An antibody against the nucleotide modification associated domain-containing protein from Halobacteria faces a chemically mixed surface. Acidic and basic side chains, histidines and a few hydrophobic groups lie close together on strands and loops, so a binder must cover the site while compensating polar groups for the water they lose.

The target sequence is: MDDGVTELEQRSRIYQDETIARIRVLEVPSSETYPRGVKYAFHYGVRGAPNPIIRFDNHHGPDELHLETETFELNRPALTTLRNAWIAALPAAKRSDWR

The starting antibody Fv is: VH: QVQLVQSGAEVKKPGSSVKVSCKASGYNFTNDDISWVRQAPGQGLEWMGRIYPDYGRTNYAQKFQGRVTITADKSTSTAYMELSSLRSEDTAVYYCARGLGISFSDGTLAYWGQGTTVTVSS VL: QSVLTQPPSASGTPGQRVTISCSGSSSDFGVGNINWYQQLPGTAPKLLIYDFDLRARGVPDRFSGSKSGTSASLAISGLQSEDEADYYCAAFDDILQVGVFGGGIKLTVL

Here is the predicted structure of the unmutated complex.
């Protein structure tokens, strides 16, 4: 109950070009959905748009890359790998905000 | 542009079932949850459940567990909510809704259908 | 399951700043996020604020959200007659994987 969910990281930045970048990482109880006990998202996209520019997440269990309208399943990536890939995918001017 | 278009109003008798549809367009249907929320006349919003269409994973509020079934048809980009063993207190407007994207907490409902009125009367 | 509590009503006059509240458990506010919805009569809800303080696209900056302890607040500055509506806070219970709404608050603009 009280040891179920811990927020390991949450950061958001809304940019003047109406984009948003956000990281959220939770420690959650291990389950079939979250066998490693981690729920995460690394997101970049236009505010309010129906699709991201790029997002890595496992909100629904499988590790996924969302690239515009396409979704790709990933093979159990390390969080540090995802973070670095996500940062590298941001526009160059925005990357230093997240290092 | 995201659109969620729901099926029309229903009048049902107690003990029967209703199945409401929600056709999505303007995004990759498999990319995010569809959630169902109801509102009885003069009452607040009540979260019922959700489905992630790609895997068919569902979550139901405890109050509706055993009576609600949420499904999705990927080929038609349509989600369905079926509520069984209807009672008069199930009279409500039923909404489908889609999240803002997964960068935020689950349950952030940015896009809403127009609502479907279900009336349960004898 | 998480429970969110809102006062049943609030009121203000045009131009005033009004703050409406939402309270919950430490699990709702310590690790979860709070969203705010506006519902005009006869319409579907509209997302105003997500994750405590982030405005949805197209929402005027006179709407703002905040968090303190086990409470979240929605502030409306420069109150206008079109702000008369029902306002709901909402959270997601990450343990049960279900959403929850507060009871709603009716805002009247006098």
């Amino acid at each position: 109950m009280d040891d179920g969910v811990t927020e390991l990281e949450q950061r958001s930045r809304i940019y003047q070009d109406e984009t948003i970048a956000r990281i959220r990482v939770l420690e959650v109880p291990s389950s079939e959905t979250y066998p490693r006990g981690v729920k995460y998202a690394f997101h970049y996209g236009v505010r309010g748009a129906p699709n991201p520019i790029i997002r890595f997440d496992n909100h629904h269990g499988p590790d996924e890359l969302h690239l515009e309208t396409e979704t790709f399943e990933l093979n159990r990536p390390a969080l540090t790998t995802l973070r670095n890939a996500w940062i590298a995918a941001l526009p160059a001017a925005k990357r230093s905000d997240w290092r | 542009q995201v659109q969620l278009v729901q099926s029309g109003a229903e009048v049902k008798k107690p003990g029967s079932s209703v199945k409401v549809s929600c056709k999505a367009s303007g995004y990759n249907f498999t990319n995010d949850d569809i959630s169902w929320v109801r509102q009885a006349p003069g009452q607040g919003l009540e979260w019922m459940g959700r489905i992630y269409p790609d895997y068919g994973r569902t979550n139901y509020a405890q109050k509706f567990q055993g009576r609600v079934t949420i499904t999705a048809d990927k080929s038609t980009s349509t989600a369905y909510m079926e509520l069984s063993s209807l009672r008069s207190e199930d009279t409500a407007v039923y909404y489908c809704a889609r999240g803002l994207g997964i960068s935020f907490s689950d349950g952030t409902l940015a896009y809403w259908g127009q609502g479907t009125t279900v009336t349960v009367s004898s | 399951q998480s429970v969110l509590t809102q006062p049943p009503s609030a009121s203000g006059t045009p131009g005033q700043r009004v703050t409406i509240s939402c309270s919950g458990s430490s699990s709702d506010f310590g690790v979860g996020n709070i969203n705010w919805y506006q519902q005009l009569p006869g319409t579907a809800p509209k997302l105003l604020i997500y994750d405590f303080d982030l405005r949805a696209r197209g929402v005027p900056d006179r709407f703002s959200g905040s968090k303190s302890g086990t409470s979240a607040s929605l502030a409306i500055s420069g109150l206008q007659s079109e702000d008369e509506a029902d306002y709901y806070c909402a959270a997601f219970d990450d343990i049960l994987q279900v959403g929850v709404f507060g009871g709603g608050i009716k805002l009247t603009v006098l």

All structures and outcomes here are computed, and statements about binding describe predicted interface quality without experimental support. Residues are numbered sequentially along each chain. Each round modifies the parent, meaning the best design up to that point.

## Round 1: Heavy-chain 31 and light-chain 92

Mutating heavy-chain Asn31 to Ser and light-chain Phe92 to Met leaves the ranking about level, and the parent stays. The serine, in CDR-H1, gives up a hydrogen bond to target Thr71 and only grazes Asn51. The methionine, in CDR-L3, loses a marginal contact with target Lys39, which gains a hydrogen bond to light-chain Gln97. Either these changes matter little or they offset one another.

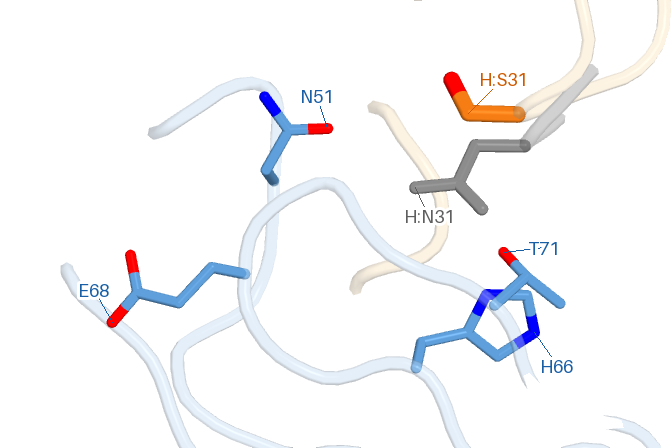
Heavy-chain Asn31 (gray) to Ser (orange), with target Asn51, His66, Glu68 and Thr71 in blue. The close-ups each come from a single predicted structure, whose polar contacts are dashed; only those that persist from model to model count as bonds in the text.

## Round 2: Heavy-chain 102

Heavy-chain Ile102 to Glu gives a large predicted gain and becomes the parent. The isoleucine, in CDR-H3, hardly reaches target Arg55. The glutamate lies against target Ile20, His43 and Arg47, hydrogen-bonds to the Gly48 backbone, and bonds through its own backbone to Arg22. Packing also increases elsewhere, at target Glu7, Gly48 and Pro50. Glutamate probably suits this spot because its methylene groups can pack while its carboxylate meets polar, partly basic surroundings.

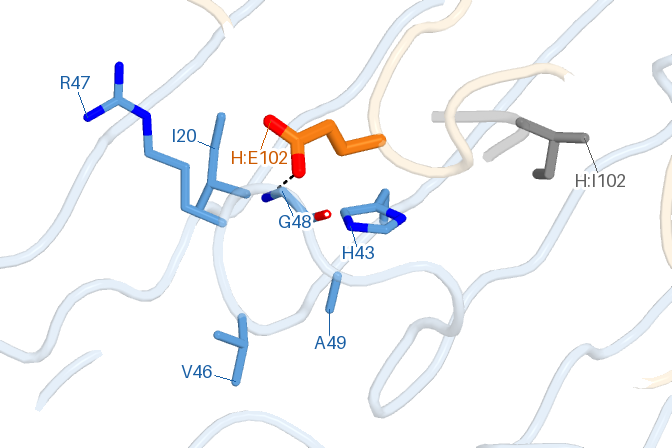
Heavy-chain Ile102 to Glu near target Ile20, His43, Arg47 and Gly48, with the old binder overlaid on the new pose.

## Round 3: Heavy-chain 52

Heavy-chain Tyr52 to Ser ranks lower and is not kept. The CDR-H2 tyrosine rests against target His60 and Glu64 and hydrogen-bonds to the latter. Serine retains only the histidine contact. It too has a hydroxyl, but apparently cannot deliver it to the carboxylate without the ring's length.

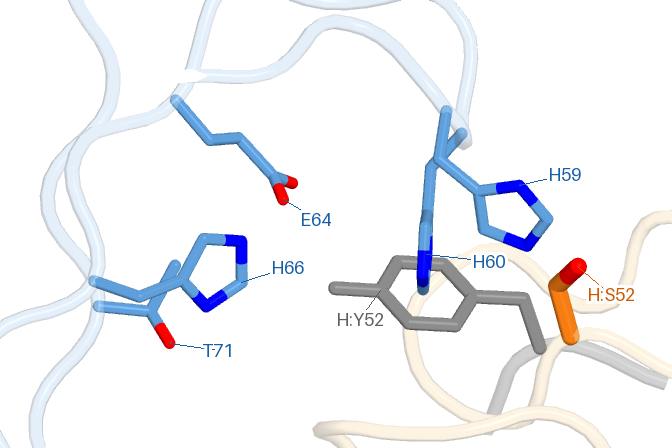
Heavy-chain Tyr52 to Ser, with target His59, His60 and Glu64.

## Round 4: Light-chain 94

With light-chain Asp94 to Ser, predicted binding is weaker, so the parent stands. The CDR-L3 aspartate forms a salt bridge with target Lys39, whereas neutral serine finds no lasting partner. The missing charge pair is a likely cause, although the bond between heavy-chain Tyr52 and target Glu64 also disappears.

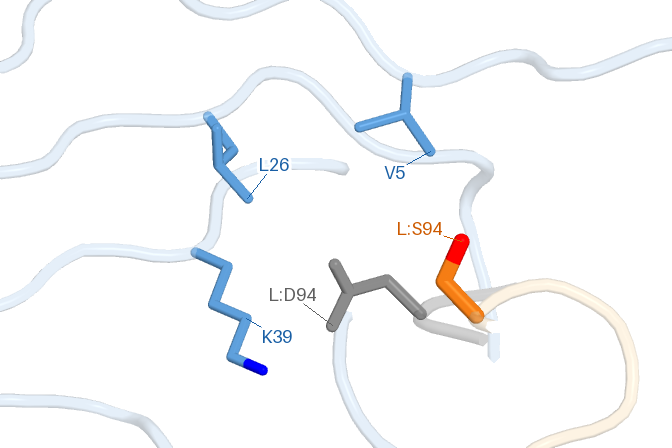
Light-chain Asp94 to Ser, with target Val5, Leu26 and Lys39.

## Round 5: Heavy-chain 102

Heavy-chain Glu102 to Val is predicted to diminish binding greatly, and the glutamate stays. Valine still meets target Ile20 and His43, but loses the Arg47 contact and the hydrogen bonds to Arg22 and Gly48. Like the original isoleucine, it is branched and nonpolar, which suggests that hydrophobic contact alone serves this position poorly.

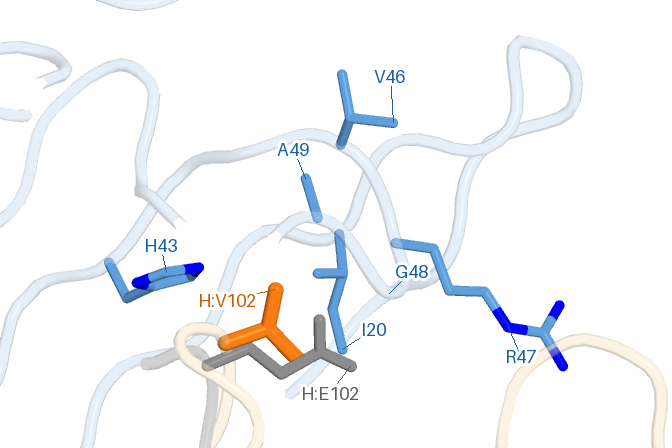
Heavy-chain Glu102 to Val, with target Ile20, His43, Arg47 and Gly48.

## Round 6: Light-chain 51

Light-chain Asp51 to Glu is computed to be unfavorable and is set aside. Both acids form a salt bridge from CDR-L2 to target Arg22, but the longer one trades packing against that arginine for a hydrogen bond to target Gln10. Heavy-chain Leu100 and Tyr111 also lose contact with target Gly48 and Pro50. With charge conserved, the loss probably reflects geometry.

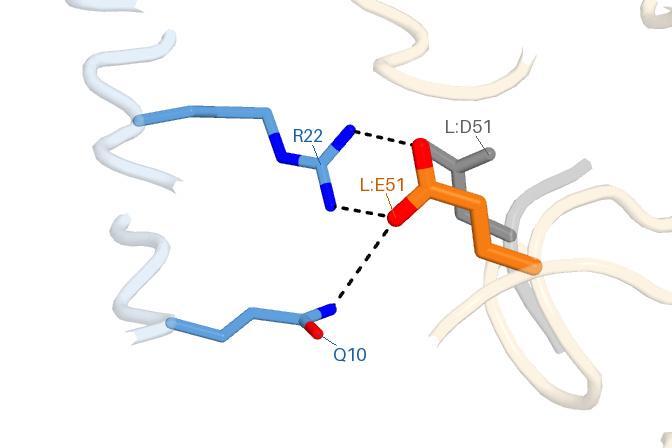
Light-chain Asp51 to Glu, with target Gln10 and Arg22.

## Round 7: Light-chain 27

Light-chain Ser27 to Asp leaves predicted binding essentially unchanged and is not carried forward. Neither residue maintains a target contact from this CDR-L1 position, so the added charge presumably has little to act on.

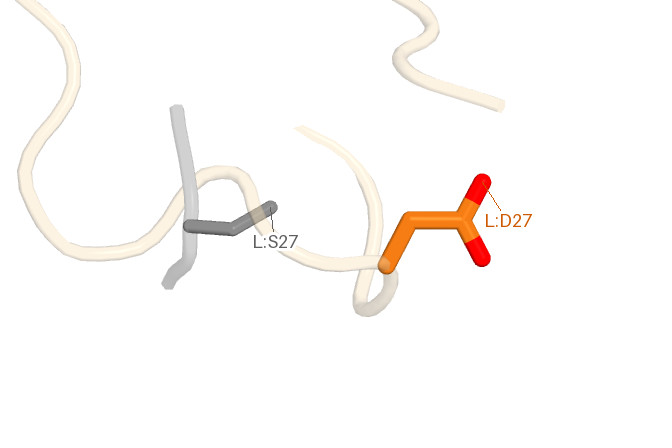
Light-chain Ser27 to Asp, with the old binder overlaid on the new pose and no target residue near enough to draw.

## Round 8: Heavy-chain 101

Heavy-chain Gly101 to Ser ranks alongside the parent, which is retained. The CDR-H3 glycine bonds through its backbone to target Arg55. Serine preserves that bond, adds others to target His43 and the Ala49 backbone, and touches Asn51. The contacts do not explain why these additions bring no advantage.

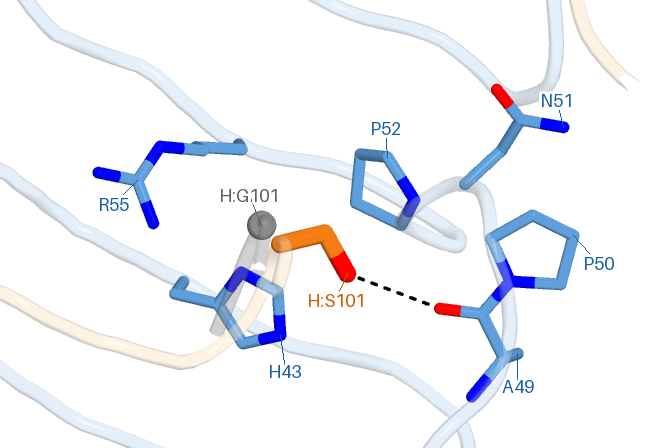
Heavy-chain Gly101 to Ser, with target His43, Ala49, Asn51 and Arg55.

## Round 9: Heavy-chain 33

Heavy-chain Asp33 to Thr brings a predicted loss and is dropped. The CDR-H1 aspartate hydrogen-bonds to target His60, while threonine makes no persistent contact. The bonds from heavy-chain Tyr52 and Asp106 to target Glu64 and His59 also vanish, although other contacts form. The carboxylate may help organize the polar network around these histidines.

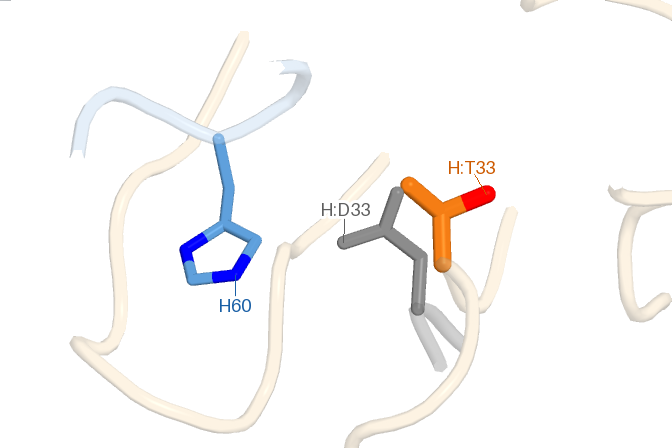
Heavy-chain Asp33 to Thr, with target His60.

## Round 10: Heavy-chain 106

Heavy-chain Asp106 to Thr is computed to be neutral, leaving the parent in place. Threonine keeps this CDR-H3 position against target His59, but loses the hydrogen bond to it and the salt bridge to Lys39. New contacts elsewhere may compensate, or this bridge may matter less than the one light-chain Asp94 makes to the same lysine.

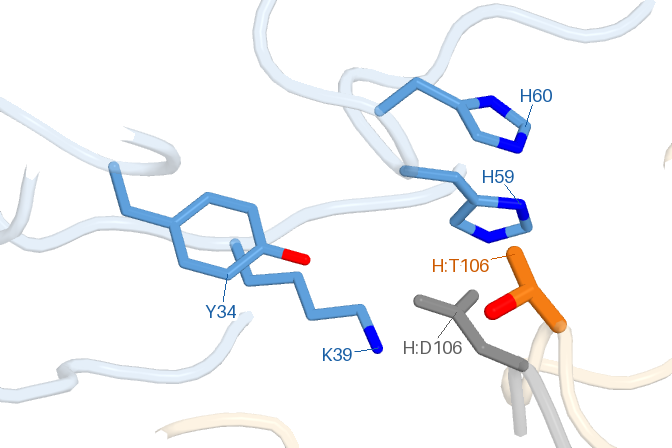
Heavy-chain Asp106 to Thr, with target Tyr34, Lys39, His59 and His60.

## Round 11: Heavy-chain 31 and light-chain 92

Combining heavy-chain Asn31 to Asp with light-chain Phe92 to Trp makes no appreciable difference to the ranking, and neither is kept. Aspartate preserves the hydrogen bond to target Thr71 but not that to the Thr69 backbone. Tryptophan, like phenylalanine, merely brushes target Lys39, so its larger ring adds no evident packing.

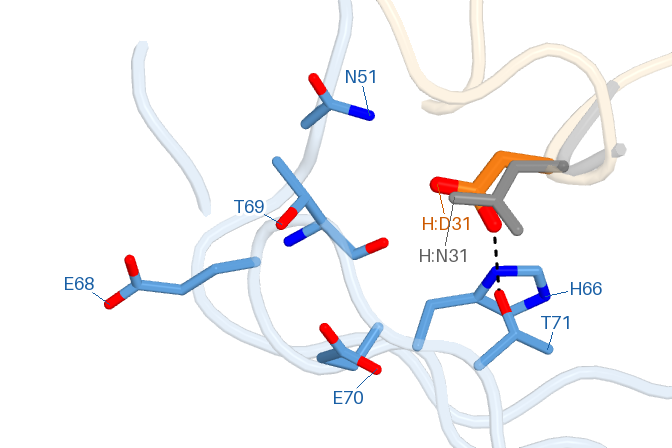
Heavy-chain Asn31 to Asp, with target residues including Thr69 and Thr71.

## Round 12: Heavy-chain 54

Heavy-chain Asp54 to Arg is predicted to boost binding, and this variant becomes the parent. The CDR-H2 aspartate sits close to the like charge of target Glu64. Arginine removes that pairing and lies against target Thr71, forming a hydrogen bond with it. Heavy-chain Arg57 also engages target Thr33, and light-chain Arg57 bonds to the backbone of target Arg47. Relief of repulsion and the new contacts may both contribute, though no salt bridge to target Glu64 appears.

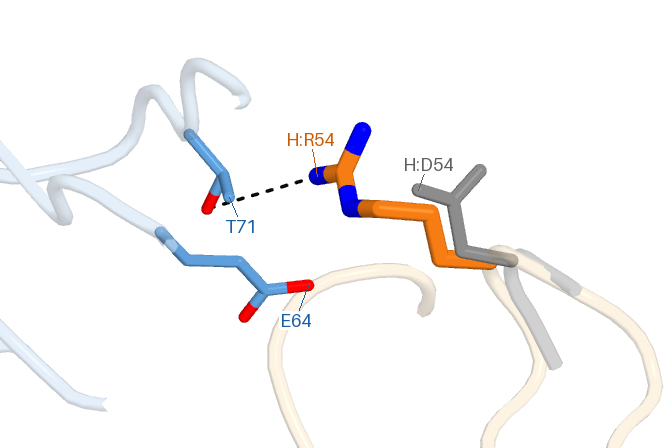
Heavy-chain Asp54 to Arg, with target Glu64 and Thr71.

## Round 13: Heavy-chain 32

After heavy-chain Asp32 to His, predicted binding is much the same, and the parent stays. The CDR-H1 aspartate has no stable partner, whereas histidine hydrogen-bonds to the backbone of target Pro50. Elsewhere contacts both form and break, including the loss of heavy-chain Arg98 packing against that proline, so the effects may cancel.

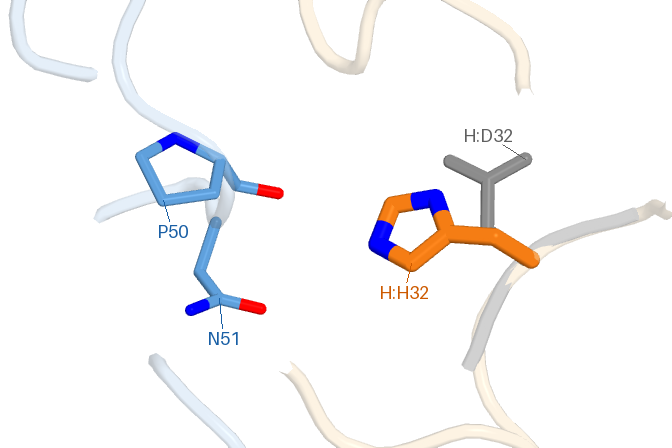
Heavy-chain Asp32 to His, with target Pro50 and Asn51.

## Round 14: Light-chain 33

Light-chain Asn33 to Ala ranks about equal to the parent and is not adopted. In this parent, the CDR-L1 asparagine only skims target Gln10 and Arg24. Alanine loses those contacts, which seem to contribute little.

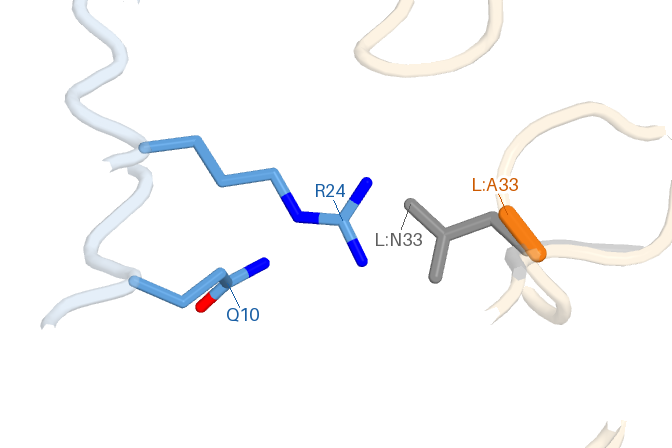
Light-chain Asn33 to Ala, with target Gln10 and Arg24.

## Round 15: Heavy-chain 31

Heavy-chain Asn31 to Ala yields neither a predicted gain nor a loss, so asparagine remains. Hydrogen bonds to target Thr71 and the Thr69 backbone give way to glancing contacts, and heavy-chain Arg54 also loses its bond to target Thr71. Together with the serine and aspartate variants, this suggests that the asparagine's bonds are dispensable.

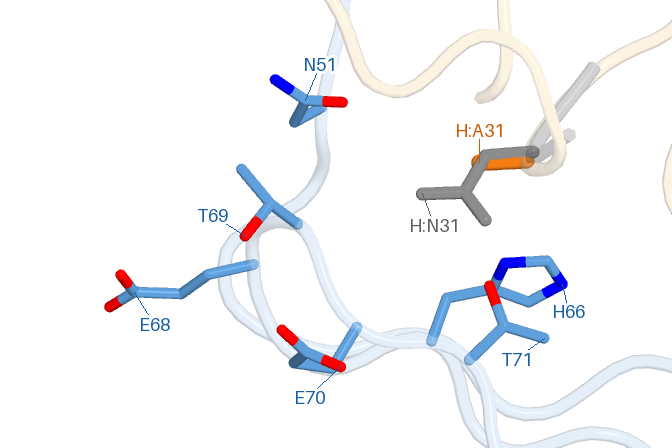
Heavy-chain Asn31 to Ala, with target His66, Thr69 and Thr71.

## Round 16: Heavy-chain 101 and 102

Heavy-chain Gly101 to Gln together with heavy-chain Glu102 to Leu ranks lower, and both are discarded. Glutamine keeps the backbone bond to target Arg55 and adds packing there. Leucine contacts target Ile20, Arg22 and His43 and retains the backbone bond to Arg22, but loses Arg47 and Gly48. This fits a preference for glutamate over nonpolar residues here, although the two mutations' effects cannot be separated.

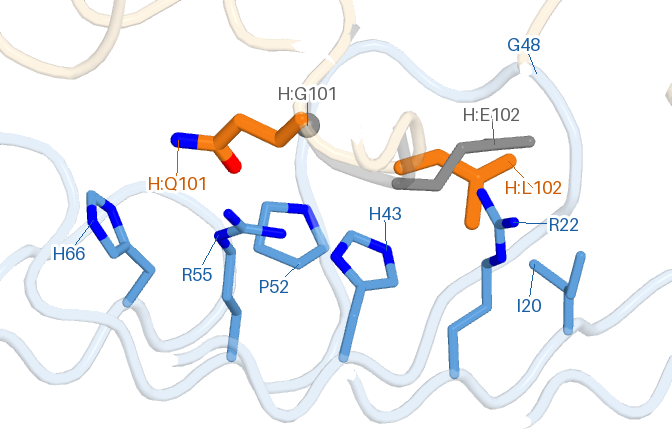
Heavy-chain Gly101 to Gln and Glu102 to Leu, with target Ile20, Arg22, His43, Gly48 and Arg55.

## Round 17: Heavy-chain 104 and light-chain 97

With heavy-chain Phe104 to Leu and light-chain Gln97 to Glu, predicted binding is stronger, and both are kept. The CDR-H3 leucine covers target Gln10, Arg22, Ile23 and Arg24 as phenylalanine does, though without the backbone bond to Arg24. In CDR-L3, the glutamine scarcely reaches target Tyr34, Lys39 and His59. Glutamate rests against that tyrosine, hydrogen-bonds to it and forms a salt bridge with the lysine. These polar contacts offer a plausible explanation, but neither mutation is tested alone.

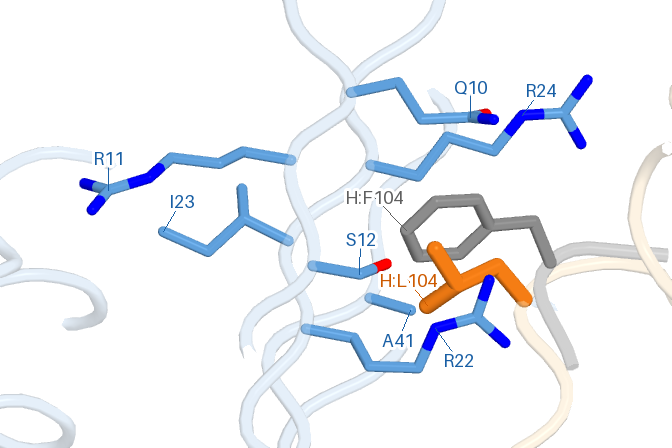
Heavy-chain Phe104 to Leu, with target Gln10, Arg22, Ile23 and Arg24.

## What the predictions favor

The best design overall carries heavy-chain Asp54 to Arg, Ile102 to Glu and Phe104 to Leu, with light-chain Gln97 to Glu. It ranks far higher than the start, and its interface is predicted with confidence.

Its sequence is: VH: QVQLVQSGAEVKKPGSSVKVSCKASGYNFTNDDISWVRQAPGQGLEWMGRIYPRYGRTNYAQKFQGRVTITADKSTSTAYMELSSLRSEDTAVYYCARGLGESLSDGTLAYWGQGTTVTVSS VL: QSVLTQPPSASGTPGQRVTISCSGSSSDFGVGNINWYQQLPGTAPKLLIYDFDLRARGVPDRFSGSKSGTSASLAISGLQSEDEADYYCAAFDDILEVGVFGGGIKLTVL

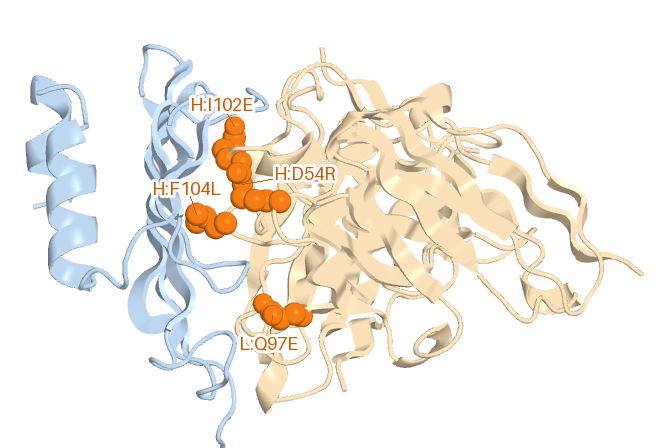
The final complex, with the target pale blue, the binder pale orange and side chains that differ from the start as orange spheres.

Above all, the predictions favor glutamate at heavy-chain 102, where it combines packing against target Ile20, His43 and Arg47 with a hydrogen bond to the Gly48 backbone. Around target His60 and Glu64, they favor the carboxylate of heavy-chain Asp33, the long reach of heavy-chain Tyr52, and arginine over aspartate at heavy-chain 54. Target Arg22 is better matched by aspartate than glutamate at light-chain 51, and target Lys39 by an acid than serine at light-chain 94. Light-chain Glu97 and hydrophobic heavy-chain Leu104 are favored as a pair.

The predictions argue against aliphatic residues at heavy-chain 102, an acid at heavy-chain 54 beside target Glu64, a short side chain at heavy-chain 52, and small neutral replacements for heavy-chain Asp33 or light-chain Asp94. Heavy-chain 31, 32 and 106 and light-chain 27, 33 and 92 tolerate the mutations tried. Across this site, matching charge and reach at a few positions appears to do more for predicted binding than simply adding contacts.